Client: What surface does this nanobody cover on its target, a bacterial PIN domain-containing protein?

Target: MILLDTHIWIRWLLPTDPLPPTLIEQIEQADAVCISSISCWEATMLEKKQRIALPLPIKDWLEEATQCSNVDVLPITCEISQLSGTLPEHHKDPADRIIIATSIIHDLQLMSLDGYFPDYQELSGRLITR

Starting nanobody: QVQLVESGGGMVQPGGSLRLSCAASGFTVYEYFMSWVRRAPGKGPEWVSYIVAYASKKLYADSVKGRFTISRDNAKNTLYLQMNSLKPEDTALYYCARLEDYAGPFNYWGQGTQVTVSS

Here is the predicted structure of the unmutated complex.
Amino acid sequence: MILLDTHIWIRWLLPTDPLPPTLIEQIEQADAVCISSISCWEATMLEKKQRIALPLPIKDWLEEATQCSNVDVLPITCEISQLSGTLPEHHKDPADRIIIATSIIHDLQLMSLDGYFPDYQELSGRLITR
Amino acid sequence: QVQLVESGGGMVQPGGSLRLSCAASGFTVYEYFMSWVRRAPGKGPEWVSYIVAYASKKLYADSVKGRFTISRDNAKNTLYLQMNSLKPEDTALYYCARLEDYAGPFNYWGQGTQVTVSS
Repeated sequence: MILLDTHIWIRWLLPTDPLPPTLIEQIEQADAVCISSISCWEATMLEKKQRIALPLPIKDWLEEATQCSNVDVLPITCEISQLSGTLPEHHKDPADRIIIATSIIHDLQLMSLDGYFPDYQELSGRLITR
Repeated sequence: QVQLVESGGGMVQPGGSLRLSCAASGFTVYEYFMSWVRRAPGKGPEWVSYIVAYASKKLYADSVKGRFTISRDNAKNTLYLQMNSLKPEDTALYYCARLEDYAGPFNYWGQGTQVTVSS
């Protein structure tokens, strides 16, 4: 099972700023693909702020991009929230920290092109960037 | 030179089926987001469905979900739209599109194929 960060999930499913084909192929070959529920919030904020354009109302697009695409949405548990608060990089974005904590708690490979994720020792051996 | 040629439209009774085809040249359909868009009389464009580049993922407008299926045949470099359980409100000019950005001006379009659903 591969956990996608928000930008990987969006770039996979929208034509603006497409993913490298090698990442898309790994997503296609994965037995299962998931996101954090925080990614649904991030997509909503990006659409609201006109940072992305969607062909559907946000609610309909989220349904297509999750359940209809066989993408599992993982909830933010108390354990995930607590771990995200204690991660070494205190200046990291809360959504990114929740995604990292989700990867650790569920013992998942995390796909991301974020420049700061490689700095986490907790992601050693689980971070997919290529 | 990028070209998209739609075919398979026609007149059909409610509840009927049609399969639209879009023959592509000048590029490989597998490498791009490919979409069906329709324009009903007196209305603006409506996104019907798209298929993700390099992937099998497909997204549908709520109005066609469960009735329409987008697909592609990479060997024939052709995009399809299977339309089942057609309704009068599906009457429109159907376009095949190669998408660069939903909001941007640089998408490539075919000339469209007419679908008319009438009793």

Consultant: A largely hydrophobic patch of helices and loops, including the target's Trp12, Leu13, Pro15, Pro55 and Trp61, with acidic Glu28, Glu63 and Glu64 alongside. Numbering is sequential along each chain, without an antibody scheme. All structures and outcomes here are computed predictions, not binding measurements.

Client: The binder's Tyr102 rests on target Pro55. What about tyrosine 102 to isoleucine?

Consultant: It scores far below the starting design, which is our template, the best so far. No reliable pose emerges; a branched side chain probably cannot replace the broad ring.

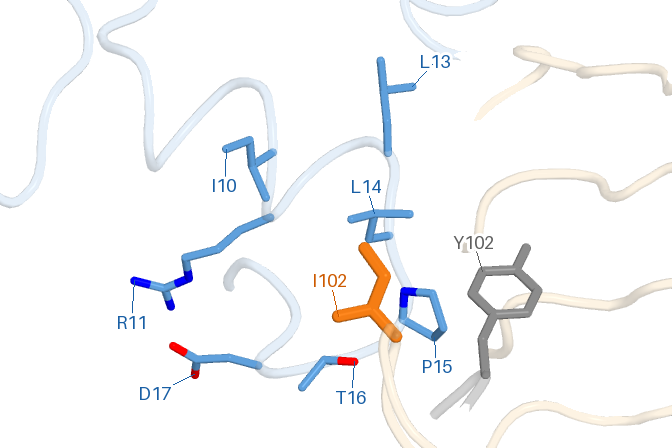
Tyrosine 102 (gray) to isoleucine (orange), overlaid on the template's pose near target Leu14 and Pro15 (blue). These views use one predicted model apiece and draw its polar contacts as dashes; the text goes by what most predictions agree on, which may be fewer bonds.

Client: And phenylalanine 33 to isoleucine with tyrosine 102 to phenylalanine? Phe33 covers target Leu13, Leu14 and Pro15.

Consultant: The pair is predicted to weaken binding greatly. Its placement is uncertain, and neither change can be singled out.

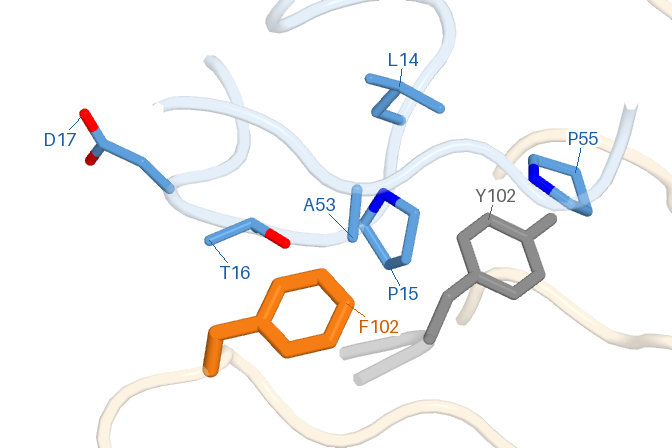
Tyrosine 102 to phenylalanine, overlaid on the template's pose near target Pro15 and Pro55.

Client: What of tyrosine 50 to leucine, tyrosine 54 to leucine and leucine 99 to glycine?

Consultant: Tyr50 hydrogen-bonds to the target's Leu13 backbone and Trp61, and touches its Pro55. Tyr54 meets target Pro21 and Ile24; Leu99 meets Pro15. This variant scores far below the template, without a dependable pose, perhaps because three contacting side chains shrink together.

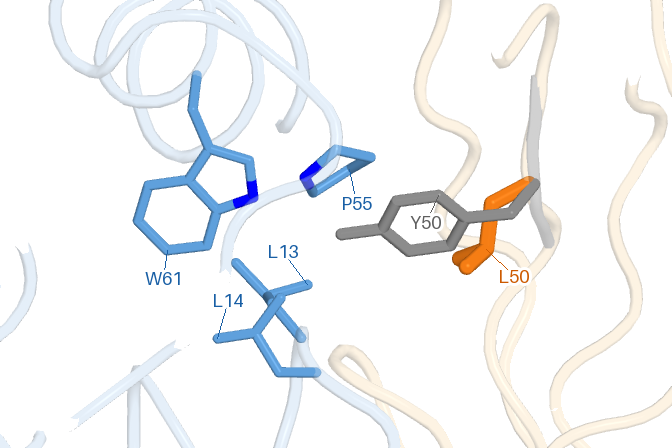
Tyrosine 50 to leucine, overlaid near target Leu13 and Trp61.

Client: Suppose only that hydrogen-bonding residue changes, tyrosine 50 to valine?

Consultant: Predicted binding weakens sharply, and no convincing complex forms. Valine presumably lacks both the reach and the hydroxyl to bridge target Leu13 and Trp61.

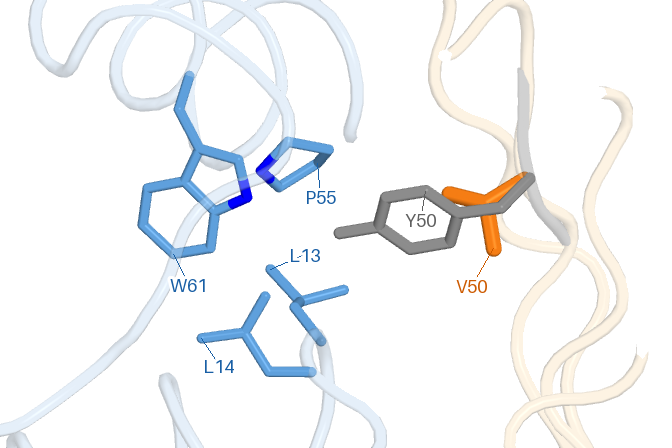
Tyrosine 50 to valine, overlaid near target Leu13, Pro55 and Trp61.

Client: How about valine 52 to isoleucine with alanine 55 to glycine? Val52 lies against target Trp12 and Leu13, Ala55 against Glu28.

Consultant: They score far below the template, leaving the pose unresolved. Glycine might loosen CDR2, or isoleucine might crowd its neighbours in this sequence.

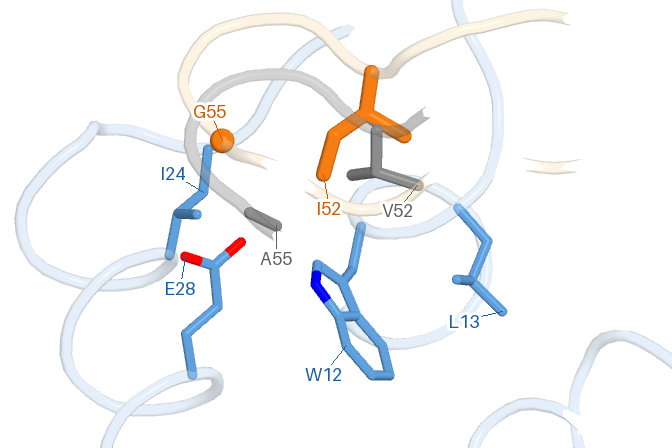
Valine 52 to isoleucine and alanine 55 to glycine, with target Trp12, Leu13 and Glu28.

Client: And valine 52 to phenylalanine, glutamate 100 to serine and aspartate 101 to phenylalanine?

Consultant: In CDR3, Glu100 grazes target Pro15 and Thr16, while Asp101 hydrogen-bonds to Thr16. The combination is predicted to weaken binding severely. There is no trustworthy pose, though two added rings may be too bulky.

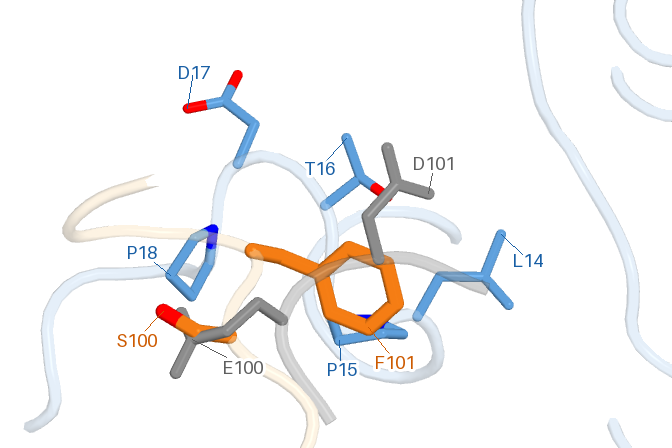
Aspartate 101 to phenylalanine and glutamate 100 to serine, overlaid near target Pro15 and Thr16.

Client: What happens with serine 56 to glutamate, lysine 57 to phenylalanine and leucine 59 to isoleucine?

Consultant: Ser56 hydrogen-bonds to target Glu28. Lys57 lies along the target's Trp12, Leu13 and Ser69, bonding to the Ser69 backbone, and Leu59 touches target Glu64. The variant scores about level with the template, which stays. Phe57 meets target Leu13, Glu64 and Ser69, Ile59 keeps Glu64, and Glu56 only brushes Glu28. New packing may offset the hydrogen bonds lost from binder positions 56, 57, 60 and 101.

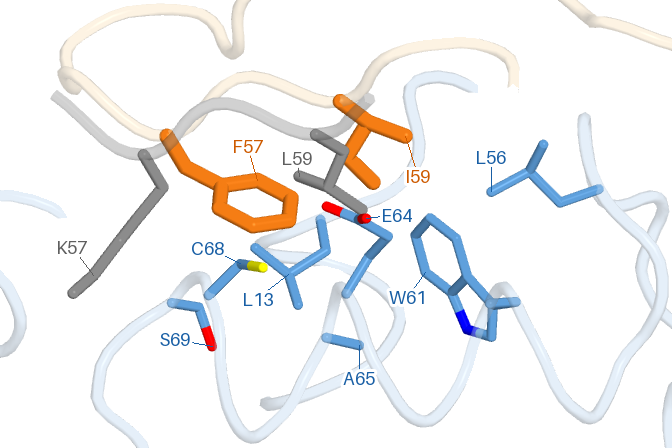
Lysine 57 to phenylalanine and leucine 59 to isoleucine, with target Leu13, Glu64 and Ser69.

Client: What about lysine 58 to alanine with tyrosine 102 to phenylalanine? Lys58 hardly reaches target Glu64; Tyr102 sits on Pro55.

Consultant: This scores far above the template and replaces it. Phe102 nestles among target Leu14, Pro15, Ala53 and Pro55, while Ala58 stays peripheral and Lys57 leaves target Leu13. A ring without a hydroxyl plausibly suits that nonpolar spot, although Ala58 may contribute.

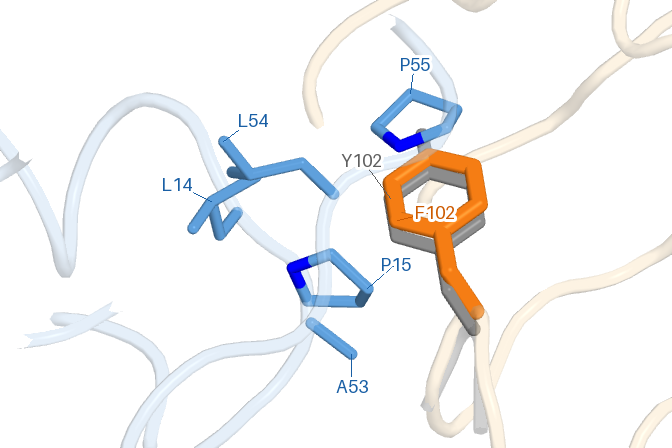
Tyrosine 102 to phenylalanine, with target Leu14, Pro15, Ala53 and Pro55.

Client: From there, tyrosine 50 to phenylalanine, alanine 58 to valine and phenylalanine 102 to tyrosine? That involves the same spot and the bonds to target Leu13 and Trp61.

Consultant: Binding is predicted to weaken greatly, with no settled pose. Removing the hydroxyl at 50 and restoring it at 102 could both hurt.

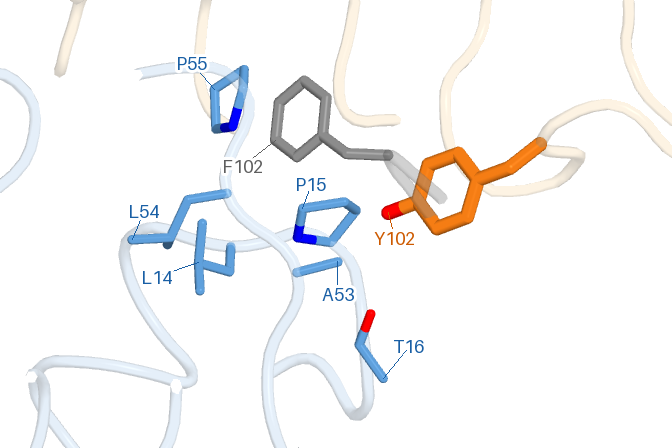
Phenylalanine 102 to tyrosine, overlaid near target Pro15, Ala53 and Pro55.

Client: And leucine 59 to phenylalanine, glutamate 100 to aspartate and phenylalanine 102 to leucine? Leu59 now touches target Trp61 and Glu64.

Consultant: That scores below the template. Phe59 adds target Leu13 and Ala65, Asp100 remains marginal, and Leu102 trades target Leu14 for Leu54. Losing the ring at 102 may outweigh the gains; Ser56 also loses its bonds to target Glu28.

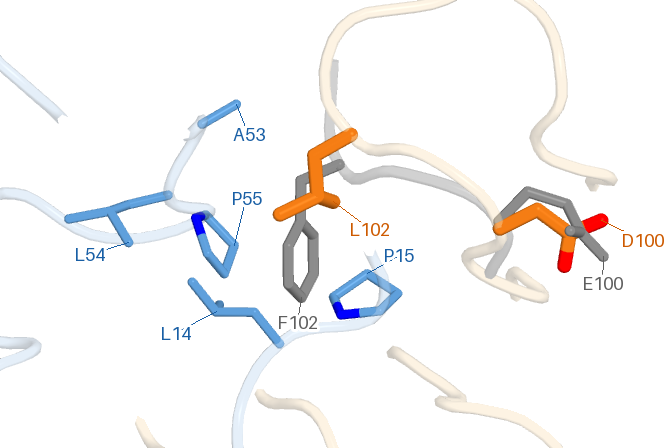
Phenylalanine 102 to leucine and glutamate 100 to aspartate, with target Pro15, Leu54 and Pro55.

Client: How do phenylalanine 33 to isoleucine, alanine 53 to leucine and glutamate 100 to leucine fare? Phe33 covers target Leu13 through Pro15, and the binder's Ala53 skims target Ile24.

Consultant: They score far below the template. The nanobody docks differently: Ile33 grazes target Leu56 and Glu64, Leu53 has no stable partner, and Leu100 meets target Leu13, Glu64 and Ala65. Phe33 may help anchor the original orientation.

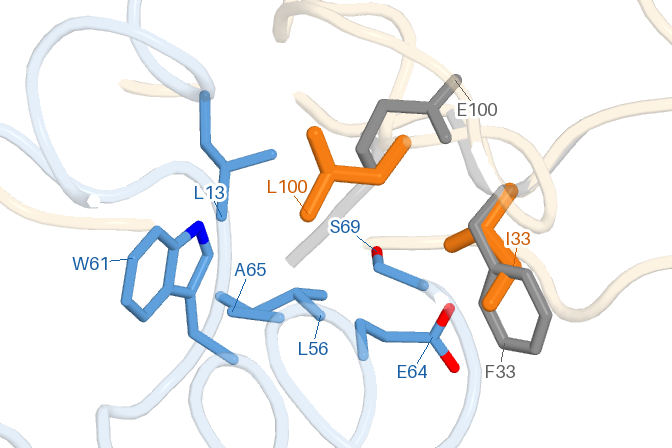
Phenylalanine 33 to isoleucine and glutamate 100 to leucine, with the old binder overlaid on the variant's pose near target Leu13 and Glu64.

Client: What about tyrosine 54 to serine, where the ring covers target Pro21 and Ile24?

Consultant: It is predicted to weaken binding drastically. No clear pose results, and serine is probably too small to cover that hydrophobic pair.

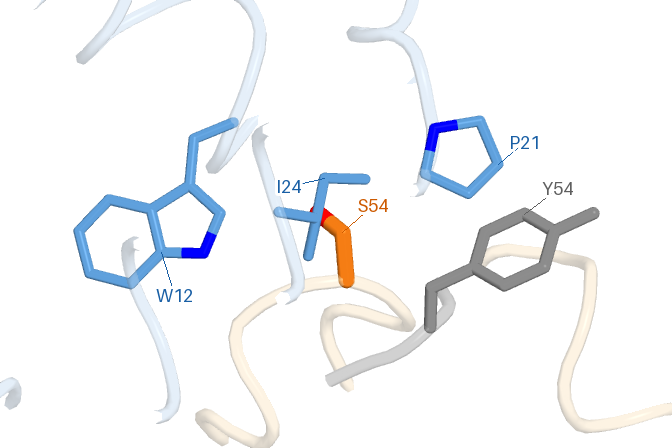
Tyrosine 54 to serine, overlaid near target Pro21 and Ile24.

Client: And tyrosine 50 to methionine, between target Leu13 and Trp61?

Consultant: Methionine scores far below the template, with no credible placement. Every replacement here removes the hydroxyl, suggesting that hydrophobic bulk cannot substitute for its hydrogen bonds.

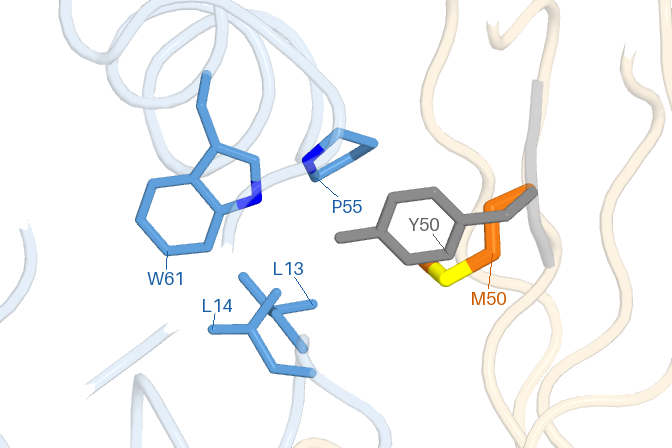
Tyrosine 50 to methionine, overlaid near target Leu13 and Trp61.

Client: What of valine 52 to isoleucine, lysine 57 to leucine and phenylalanine 106 to asparagine?

Consultant: Val52 touches target Trp12 and Leu13, Lys57 touches Trp12 and Ser69, and Phe106 makes no lasting target contact. Together the changes are predicted to strengthen binding, and all enter the template. Ile52 and Leu57 keep those partners, and Asn106 stays uninvolved. Hydrogen bonds to target Ser69 and Glu28 disappear, as does a close approach between binder Asp62 and target Glu63. Better hydrophobic fit or reduced repulsion could explain the gain. Evidently Ile52 can fit, casting suspicion on its earlier companion, Gly55.

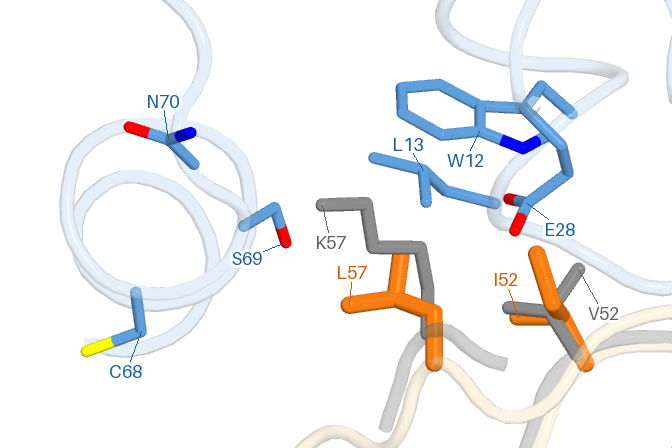
Lysine 57 to leucine and valine 52 to isoleucine, with target Trp12, Leu13 and Ser69.

Client: And tyrosine 54 to phenylalanine, glutamate 100 to isoleucine and phenylalanine 102 to glutamine? Both old rings lie against target prolines.

Consultant: The variant scores far below the template. Phe54 retains target Pro21 and Ile24, and Ile100 stays marginal, but Gln102 loses target Leu14 and Ala53. A polar amide in that nonpolar spot is the likeliest cause.

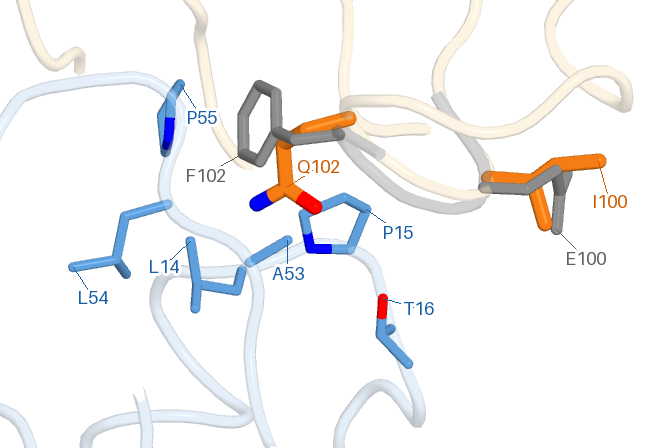
Phenylalanine 102 to glutamine and glutamate 100 to isoleucine, with target Pro15 and Pro55.

Client: Leu99 leans on target Pro15. What does leucine 99 to valine do?

Consultant: It scores above the template and is kept. Val99 still touches target Pro15, so the contacts do not explain the gain.

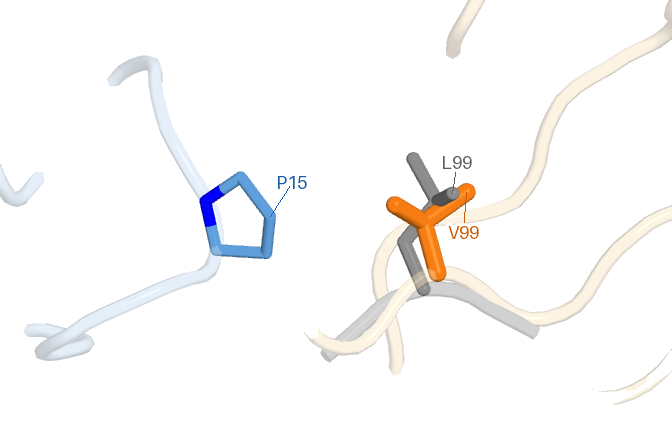
Leucine 99 to valine, beside target Pro15.

Client: Which design ranks highest overall?

Consultant: The one carrying Ile52, Leu57, Ala58, Val99, Phe102 and Asn106. It scores far above the start, with a confidently predicted interface.

Its sequence: QVQLVESGGGMVQPGGSLRLSCAASGFTVYEYFMSWVRRAPGKGPEWVSYIIAYASLALYADSVKGRFTISRDNAKNTLYLQMNSLKPEDTALYYCARVEDFAGPNNYWGQGTQVTVSS

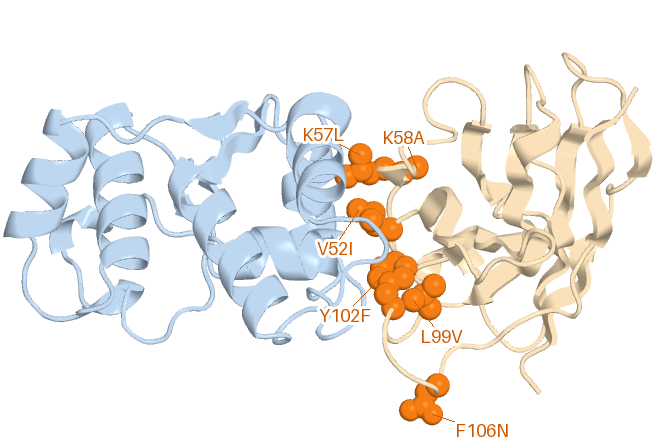
The final complex, target pale blue and binder pale orange, with side chains that differ from the start as orange spheres.

Client: So what does this target want from a binder?

Consultant: The predictions favor rings on its hydrophobic surface: binder Phe33 over target Leu13 through Pro15, Tyr54 against Pro21 and Ile24, and Phe102 between Pro15 and Pro55. They favor tyrosine at binder position 50, bonding to target Leu13 and Trp61, and valine over leucine at 99. Aliphatic side chains at 52 and 57 appear to suit target Trp12, though those changes came together. In the framework, Trp47 rests on target Pro55, the Tyr60 backbone bonds to target Glu64, and Lys65 forms salt bridges with target Glu63 and Glu64. The predictions argue against replacing Tyr50, shrinking Tyr54 or giving up the ring at 102, and, less directly, against losing Phe33.